The target is a bacterial microcompartment domain-containing protein from Bacillota.

Target sequence: MLITRLIQAPRPSTMAMLLRRMPPDCRKEIQGKRIDAVGLVQTDLPNLFYLADVGVKSGSVSAVELHGTCPQHINTIGFFGDTAAVQSAMKAVQAQAR

Starting antibody Fv, numbered sequentially along each chain: VH: QVQLQESGPGLVKPSETLSLTCTVSGGSIDIDTDYLGWIRQPPGKGLEWIGSIFLNDPPDYNPSLKSRVTISVDTSKNQFSLKMNSMTAADTAVYYCARNNIASLERASSFSADIFKYWGQGTLVTVSS VL: QSALTQPPSVSGAPGQRVAISCTGSSANISRRYPVHWYQQLPRTAPKLLIYGDSDRLSGVPDRFSGSQSGTSASLVITGLQPEDEADYFCQSWDSSTKSVVFGTGTKVTVL

Predicted complex (target, then binder):
């Protein structure tokens, strides 16, 4: 039901893949910011919105929806920021899913 | 081997519109991951950012120039362009185009789309009455 | 438009250490907003040296180093060489104006 992944020190090719999945205008959310980690959260859509808000309130991160390509449209939230901020956001998200 | 080259007029009359084109060679403009920018430098002075664009995102412009600047991209010609209206003598400068692509960096310890790794050689634009 | 503040000039003899400061605000220099550094040799385009506060671009000598603390950044050149005589600019993103900002520039003179 809830899938979470933490990517520390993402390689440039990984960042390029993530950028390609962002909706129009969403790249502004990460513009100019240090990104040392990416936290990924996938769940159903009501929980996705809730957990996005939980994450941004718990860490100084940028939250961006990442689009899937499959017909079921399983969407992912990406939290972008420095390692400590992303870890804090992901910890808060995981605590809420219990 | 990515190279950028500015082209356009070197002399512009006051109140006219400057049009510059930056041609990218040695690689294609990547619609999703390129950061494309224009920077100018008045003679003997510092660098001033004019504006920048991700291809599919709205451009950002220097607030002091925003009302008279337009940046556009033509991926079919592998070019991006600057138009600046209502030129004055204060706009006399060397104009640079610049580019970064996230995949061209080697370290992931930080990421910023607003890095300018590749620069054109610059073109002097003189505004003279 | 806001600019990052740099000393207008610094100088040193060959082999010495020079440091260039770059001072901003929390809107443009912080843990969240890194600083990049460019070298501009006379009559040439700027050249990226350091990005993300401290990452050297491939081919940049390790005598160039960058760091960031609080709302300030620093470029240090150790073992100063005659070819290091140039203008140096810092650059970051300003979140309050949503714009790229460059530093005022520092001329490094090798004595």
């Amino acid at each position: 039901m809830l899938i979470t992944r933490l990517i520390q020190a993402p390689r440039p090719s990984t960042m390029a893949m993530l950028l390609r999945r962002m909706p129009p205008d969403c790249r502004k959310e990460i513009q100019g910011k240090r990104i040392d980690a990416v936290g990924l959260v996938q769940t159903d859509l009501p929980n996705l919105f809730y957990l996005a808000d939980v994450g941004v309130k718990s860490g100084s991160v940028s939250a961006v929806e990442l689009h899937g390509t499959c017909p079921q449209h399983i969407n992912t939230i990406g939290f972008f920021g420095d390692t400590a901020a992303v870890q804090s956001a992901m910890k808060a998200v995981q605590a809420q899913a219990r | 081997q990515v190279q950028l080259q500015e082209s356009g007029p070197g002399l512009v009359k006051p109140s006219e519109t400057l049009s510059l084109t930056c041609t990218v060679s040695g690689g294609s403009i990547d619609i999703d991951t390129d950061y494309l920018g224009w920077i100018r430098q008045p003679p003997g002075k510092g660098l001033e950012w004019i504006g920048s664009i991700f291809l599919n995102d709205p451009p950002d412009y220097n607030p002091s120039l925003k009302s008279r600047v337009t940046i556009s991209v033509d991926t079919s010609k592998n070019q991006f362009s600057l138009k600046m209206n209502s030129m004055t003598a204060a706009d006399t400068a060397v104009y640079y185009c610049a580019r970064n692509n996230i995949a061209s960096l080697e370290r992931a310890s930080s990421f910023s789309a607003d890095i300018f790794k590749y620069w054109g050689q610059g073109t002097l634009v003189t505004v003279s009455s | 438009q806001s600019a990052l503040t740099q000393p207008p000039s610094v100088s040193g003899a060959p082999g010495q250490r020079v440091a260039i400061s770059c001072t901003g605000s929390s809107a443009n220099i912080s843990r969240r907003y890194p600083v990049h550094w460019y070298q501009q040799l006379p009559r040439t385009a700027p050249k990226l040296l350091i990005y993300g506060d401290s990452d050297r671009l491939s081919g940049v000598p390790d005598r160039f180093s960058g760091s960031q603390s609080g709302t300030s950044a620093s470029l240090v050149i150790t073992g100063l060489q005659p070819e290091d005589e140039a203008d140096y600019f810092c650059q970051s993103w300003d979140s309050s104006t949503k714009s790229v900002v460059f530093g005022t520039g520092t001329k490094v003179t090798v004595l």

All structures and mutational effects described here are computed, and none is measured experimentally.

The first candidate combines heavy-chain F111I with light-chain R31K and P34S. F111 rests on target M15, L19 and I35, R31 forms a salt bridge with target D36, and P34 lies against target R34. The set is predicted to be neutral, so the starting design remains the current lead. I111 keeps the hydrophobic contacts and adds target I30 and F80, and S34 makes a backbone hydrogen bond to target G32. K31 loses the salt bridge, perhaps offsetting these gains.

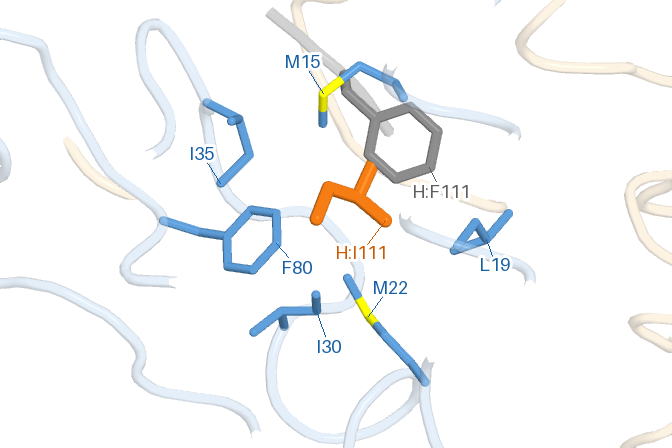
Heavy-chain F111I near target M15, L19 and I35, with the old binder overlaid on the new pose (old side chain gray, new orange, target residues blue). Here and below, any dashes link polar atoms that lie close in one sampled model; a bond that most other predictions lack is treated as absent in the text.

Next come heavy-chain D114S and light-chain R32E. D114 grazes target G32, while R32 sits against the similarly charged target K33. The pair ranks better and becomes the current lead. S114 hydrogen-bonds to target Q31, and E32 forms a salt bridge with target K33 while keeping the backbone bond to target R34. Either new interaction could explain the gain.

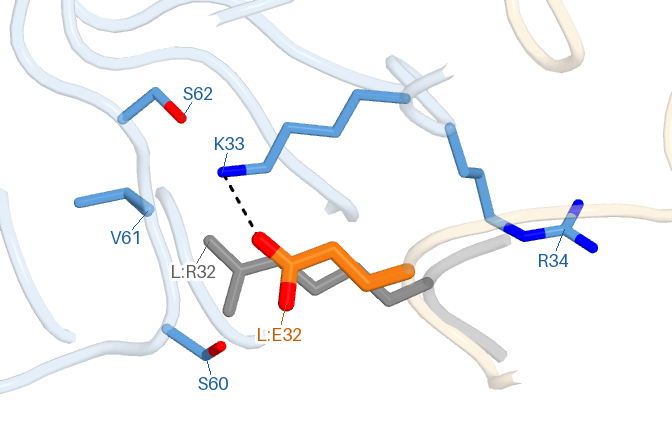
Light-chain R32E beside target K33, R34 and S60.

Heavy-chain T33S and P58D are tried with light-chain K98R. T33 touches target A16, the P58 backbone bonds to target K28, and K98 has no stable contact. The ranking is essentially unchanged, and the mutations are dropped. S33 loses its contact and D58 keeps the backbone bond. R98 hydrogen-bonds to target Q31 but approaches the positive target K28, which may cancel the benefit.

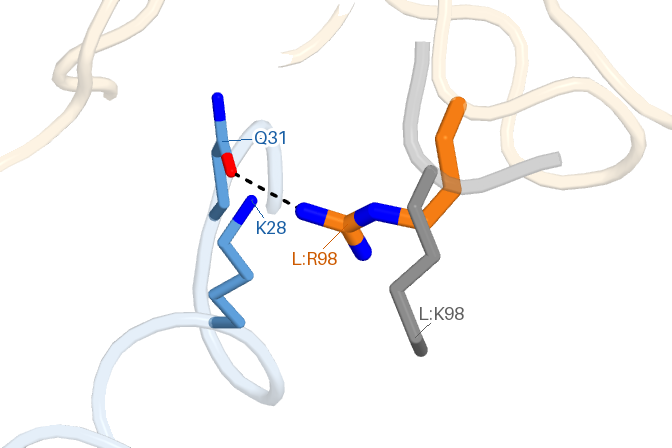
Light-chain K98R with target K28 and Q31.

Light-chain P34E and W93P replace a proline lying against target R34 and a tryptophan covering target Q31 and G32. Together they are expected to reduce affinity. E34 gains a backbone bond to target G32, but P93 no longer reaches target Q31, and neighboring light-chain E32 and Y33 lose some packing. Removing the broad aromatic ring is a plausible cost.

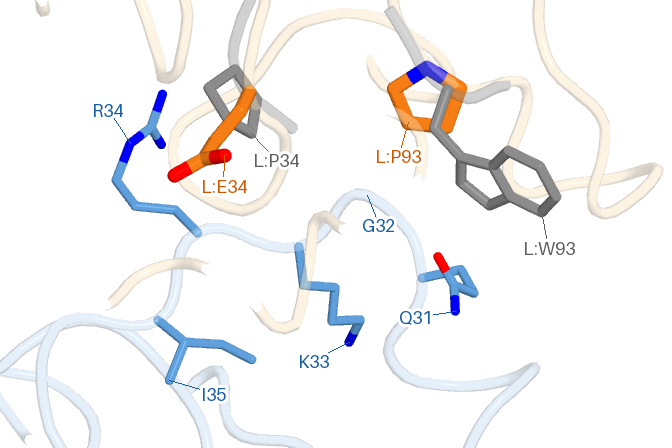
Light-chain P34E and W93P along target Q31 to I35.

Heavy-chain D60E and F111D alter a salt bridge to target K28 and a hydrophobic contact with target M15 and I35. The predicted effect is neutral, and the current lead stands. E60 loses the bridge, while D111 shifts to target Q31 and G32 and hydrogen-bonds to the G32 backbone. This polar contact may compensate for the lost packing.

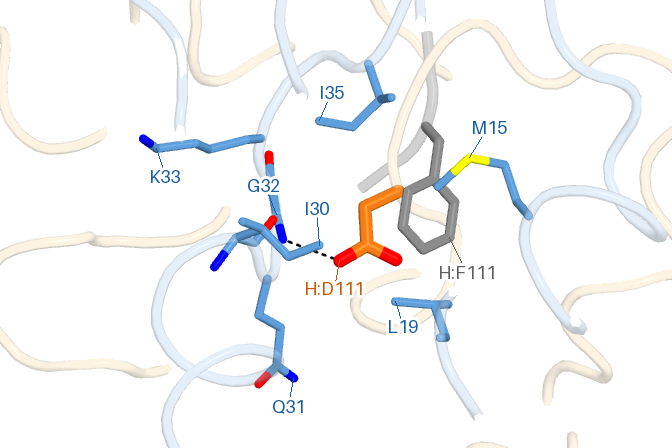
Heavy-chain F111D among target M15, Q31, G32 and I35.

Another candidate carries heavy-chain N56I and F111M plus light-chain R31D. N56 skims target P24, F111 contacts target M15 and I35, and R31 pairs with target D36 and D82. It ranks worse. I56 stays peripheral, M111 retains only target M15, and D31 loses both salt bridges. An acid probably suits that acidic patch poorly, though reduced packing may also contribute.

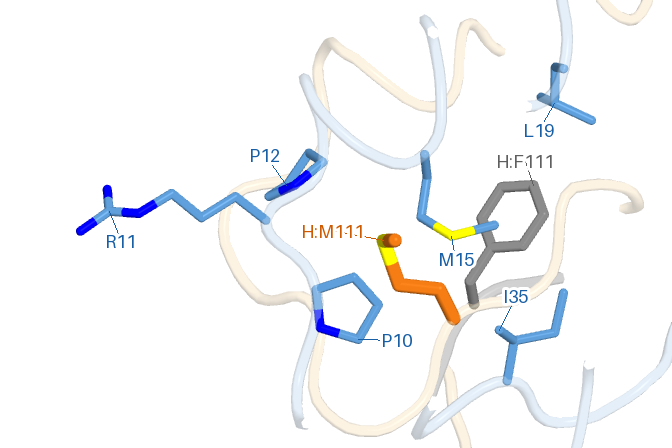
Heavy-chain F111M near target M15, L19 and I35.

Heavy-chain D57F, D60K and S109L follow. D57 and D60 pair with target R27 and K28, respectively, while S109 only brushes target R34 to D36. The combination is predicted to be deleterious. F57 lies against target D25 and K28, K60 has no lasting contact, and L109 remains marginal. Losing both acids opposite a basic helix is the likely cause.

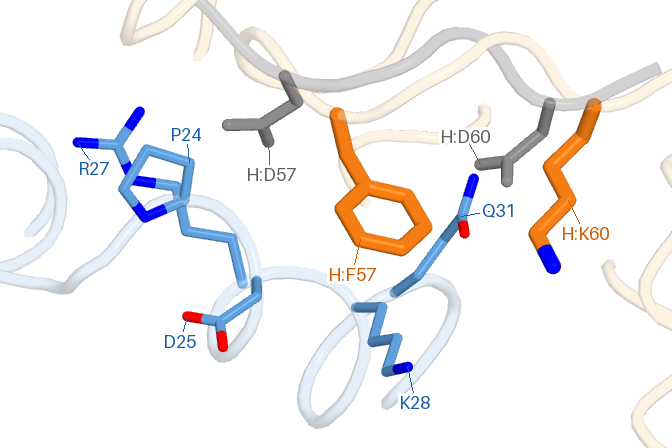
Heavy-chain D57F and D60K facing target D25, R27 and K28.

Heavy-chain A103L, R107G and K117L all fall in CDR-H3. A103 lightly touches target P12, and the other two residues have no stable target contact. This candidate is expected to enhance affinity and becomes the current lead. L103 packs against target P12 and S13, and heavy-chain S114 gains a backbone bond to target Q31. G107 and L117 stay off the target. The larger leucine may help, as may removing two positive charges from a loop that meets a basic surface.

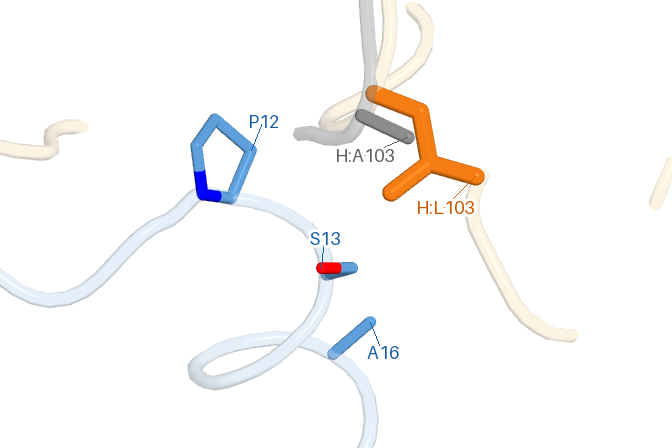
Heavy-chain A103L beside target P12, S13 and A16.

The heavy chain then receives L55D, D57I and I102L. L55 contacts target L19 and R27, D57 pairs with target R27, and I102 rests on target A16. The result ranks far worse. D55 takes over the salt bridge but leaves target L19, I57 meets target P24 and K28, and L102 moves to target L19. Heavy-chain F111 also loses its backbone bond to target I35, suggesting that CDR-H3 is seated less well.

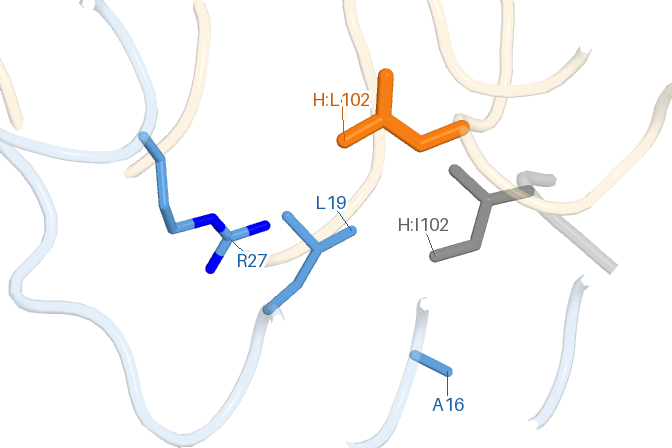
Heavy-chain I102L with target A16, L19 and R27.

Heavy-chain D57L and D60Y accompany light-chain R31Q. The aspartates pair with target R27 and K28, and the R31 backbone bonds to target R34. Affinity is expected to fall sharply. Q31 keeps that bond, L57 touches target P24, and Y60 lies on target K28 and Q31. Packing again appears a poor substitute for the two salt bridges, although heavy-chain S114 also loses a hydrogen bond to target Q31.

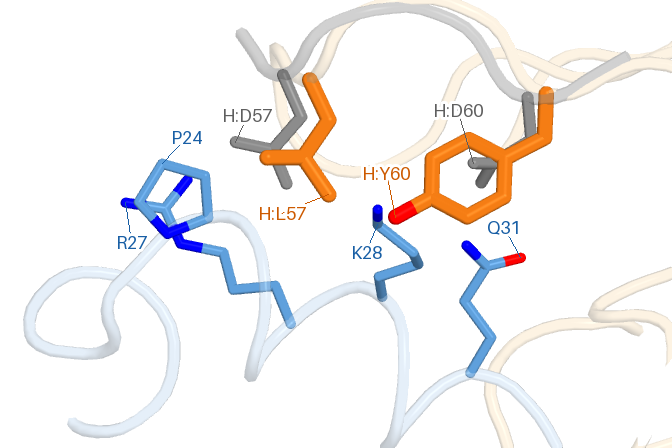
Heavy-chain D57L and D60Y opposite target P24, R27, K28 and Q31.

Heavy-chain T33F and D57G are combined with the light-chain reversion E32R. T33 now scarcely reaches target A16, D57 contacts target P24 and R27, and E32 hydrogen-bonds to target S60 and the R34 backbone. The set is predicted to be beneficial and becomes the current lead. F33 packs against target A16 and R20, and R32 against target K33 and S60 despite the like charge of K33. G57 gives up its salt bridge to target R27, but heavy-chain D32 gains one, and heavy-chain F54 reaches target I30. The added ring and the room left by glycine may let these loops settle more closely.

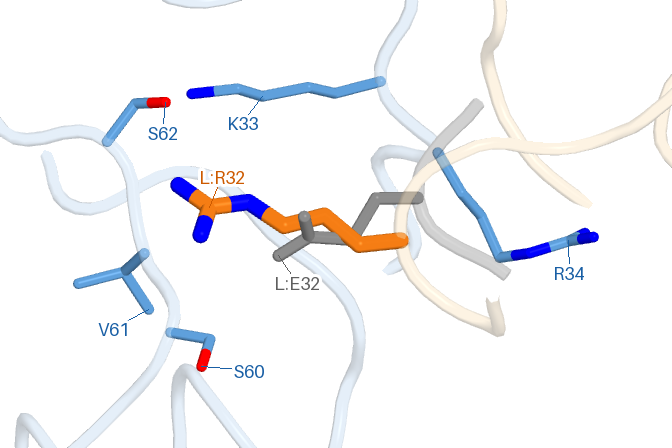
Light-chain E32R next to target K33, R34 and S60.

Heavy-chain F54L and I102M change a ring spanning target R27, I30 and Q31 and a branched side chain on target A16. They are predicted to be strongly deleterious. L54 holds only target Q31, M102 merely grazes target L19, and heavy-chain L55 loses its backbone bond to target R27. Both replacements are hydrophobic, so shape probably matters here.

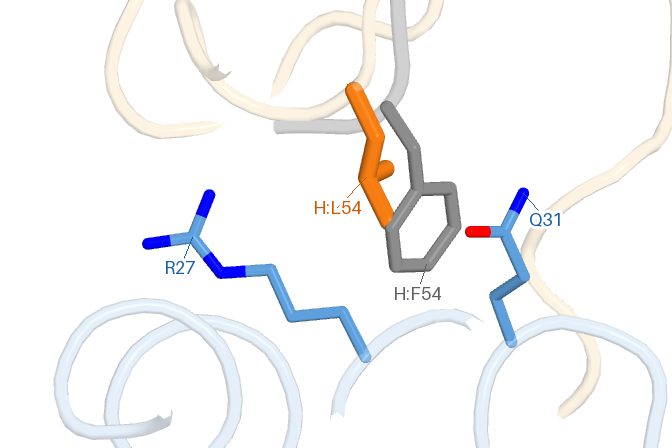
Heavy-chain F54L near target R27 and Q31, with the old binder overlaid on the new pose.

The next candidate has heavy-chain N56S and L103E with light-chain R32D. N56 skims target P24 and R27, L103 sits on target P12, and R32 lies against target K33 and S60. It ranks much worse. S56 remains marginal and E103 still meets target P12. Light-chain D32 pairs with target K33 but comes close to target D82. That repulsion, or a carboxylate against the nonpolar proline, may outweigh the new salt bridge.

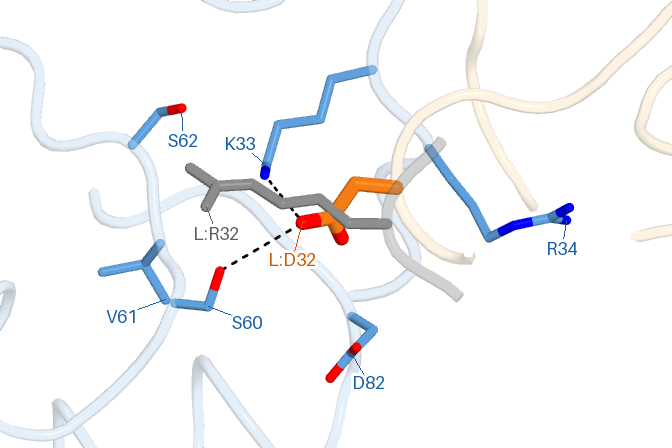
Light-chain R32D among target K33, R34, S60 and D82.

Heavy-chain L103E is tried again, with heavy-chain N56G and light-chain W93Y. L103 contacts target P12, N56 is at the rim near target P24, and W93 covers target Q31 and G32. The mutations are expected to reduce affinity. E103 and Y93 keep the same partners and G56 stays peripheral, while heavy-chain D60 loses its hydrogen bond to target Q31. These small changes do not clearly explain the result.

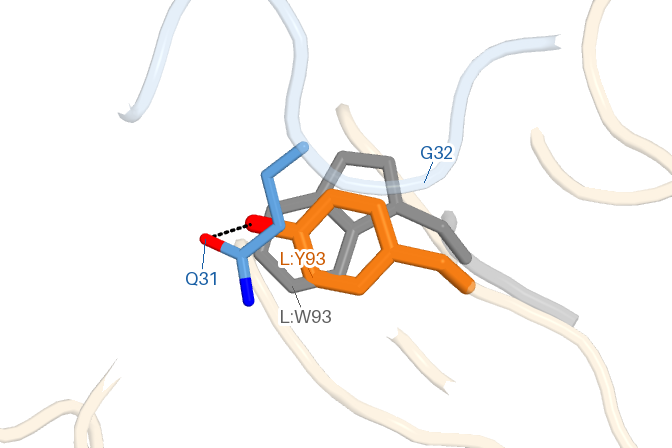
Light-chain W93Y over target Q31 and G32.

Heavy-chain D32M and F111E replace an acid bridging target R20 and R27 and the ring on target M15 and I35. This candidate ranks far worse. It yields no reliable binding pose, so new contacts cannot be assigned. Since an acid at position 111 is tolerated in an earlier candidate, loss of D32 is a reasonable but unproven explanation.

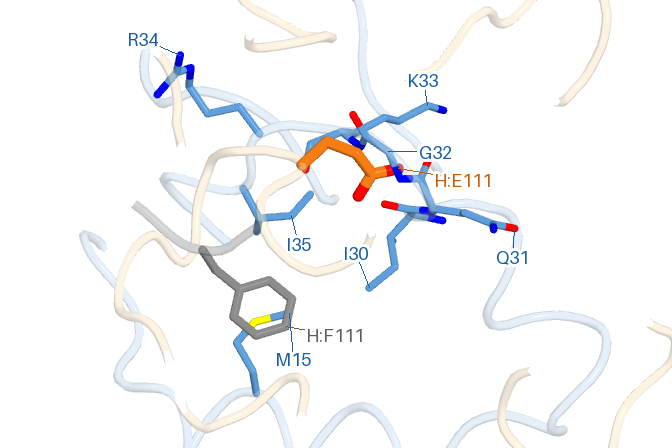
Heavy-chain F111E near target M15 and I35, with the variant overlaid on the earlier design's pose.

Heavy-chain L103W and S110E join light-chain R31D. L103 touches target P12, S110 hydrogen-bonds to target R34, and R31 pairs with target D36 and lies against target D82. The predicted effect is deleterious. W103 spreads across target P12, S13 and A16, but E110 disengages and D31 keeps only its backbone bond to target R34. The lost polar interactions seem to outweigh the extra packing.

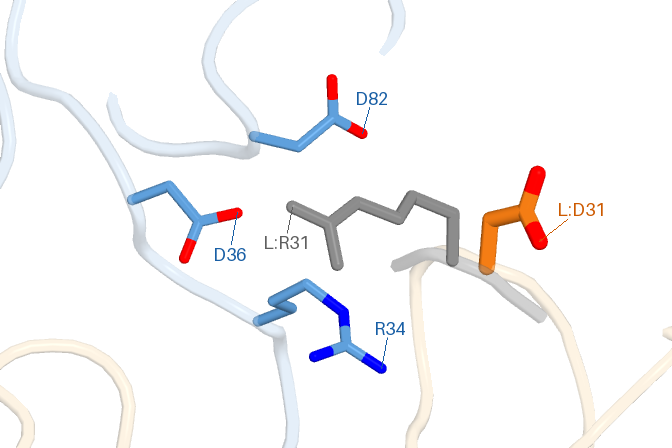
Light-chain R31D with target R34, D36 and D82.

Heavy-chain S114H and light-chain G52E enlarge two small residues. S114 hydrogen-bonds to the backbone of target G32, and the G52 backbone bonds to target R34. A large reduction in affinity is expected. Both bonds disappear, leaving H114 against target Q31 and E52 hardly touching target R34 despite their opposite charges. One or both sites may lack room for a larger side chain.

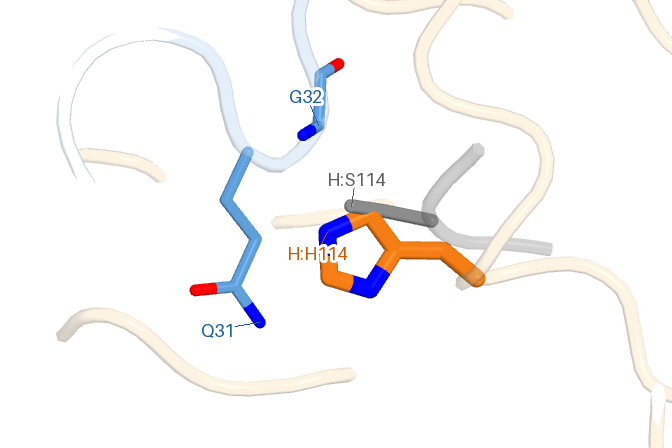
Heavy-chain S114H beside target Q31 and G32.

Heavy-chain G57D, L103A and S114D restore three starting residues. G57 brushes target P24, L103 rests on target P12, and S114 bonds to target G32. The reversion is predicted to be strongly deleterious. A103 and D114 keep only glancing contacts. D57 regains its salt bridge to target R27 while heavy-chain D32 loses its own, and heavy-chain F33 and F54 lose packing. This supports the three earlier mutations as a group and suggests that the two acids may compete for target R27.

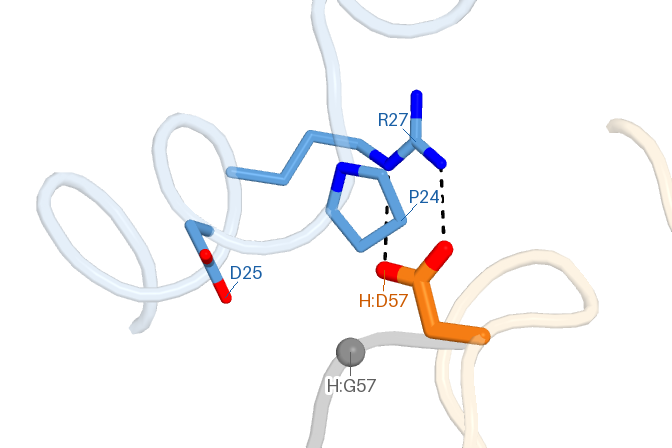
Heavy-chain G57D near target P24, D25 and R27.

The best design carries heavy-chain T33F, D57G, A103L, R107G, D114S and K117L, with the light chain back at its starting sequence. It ranks far better than the starting design, and its interface is predicted with confidence.

Final sequence: VH: QVQLQESGPGLVKPSETLSLTCTVSGGSIDIDFDYLGWIRQPPGKGLEWIGSIFLNGPPDYNPSLKSRVTISVDTSKNQFSLKMNSMTAADTAVYYCARNNILSLEGASSFSASIFLYWGQGTLVTVSS VL: QSALTQPPSVSGAPGQRVAISCTGSSANISRRYPVHWYQQLPRTAPKLLIYGDSDRLSGVPDRFSGSQSGTSASLVITGLQPEDEADYFCQSWDSSTKSVVFGTGTKVTVL

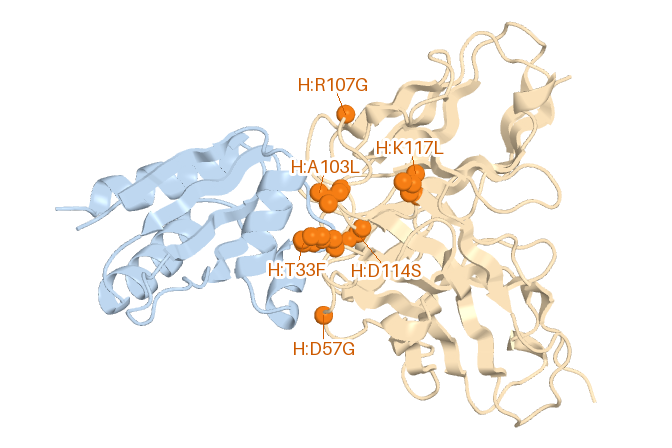
The final complex, with the target pale blue, the binder pale orange and side chains that differ from the start as orange spheres.

Against this target, the predictions favor well-placed acids and closely fitting hydrophobic groups along the helices. Heavy-chain D32 pairs with target R20 and R27, and heavy-chain D60 with target K28. Aromatic rings at heavy-chain 33 and 54 cover target A16, R20, R27, I30 and Q31, while aliphatic heavy-chain L55, I102 and L103 meet target L19, A16 and P12. Glycine appears to suit heavy-chain 57, and a small hydrogen-bonding residue suits heavy-chain 114. Heavy-chain F111 covers target M15 and I35, although this position tolerates some variation.

In the light chain, the favored arrangement has W93 over target Q31 and G32, a basic residue at 31 near target D36 and D82, and G52, D53 and the backbone of residues 31 and 32 holding target R34. The predictions disfavor candidates that remove the acid at heavy-chain 32 or 60, put a bulky hydrophobe at heavy-chain 57, shrink heavy-chain F54 or light-chain W93, enlarge heavy-chain S114 or light-chain G52, or place an acid at heavy-chain 103 or light-chain 31. Because every candidate changes several residues, each of these preferences is inferred from combinations.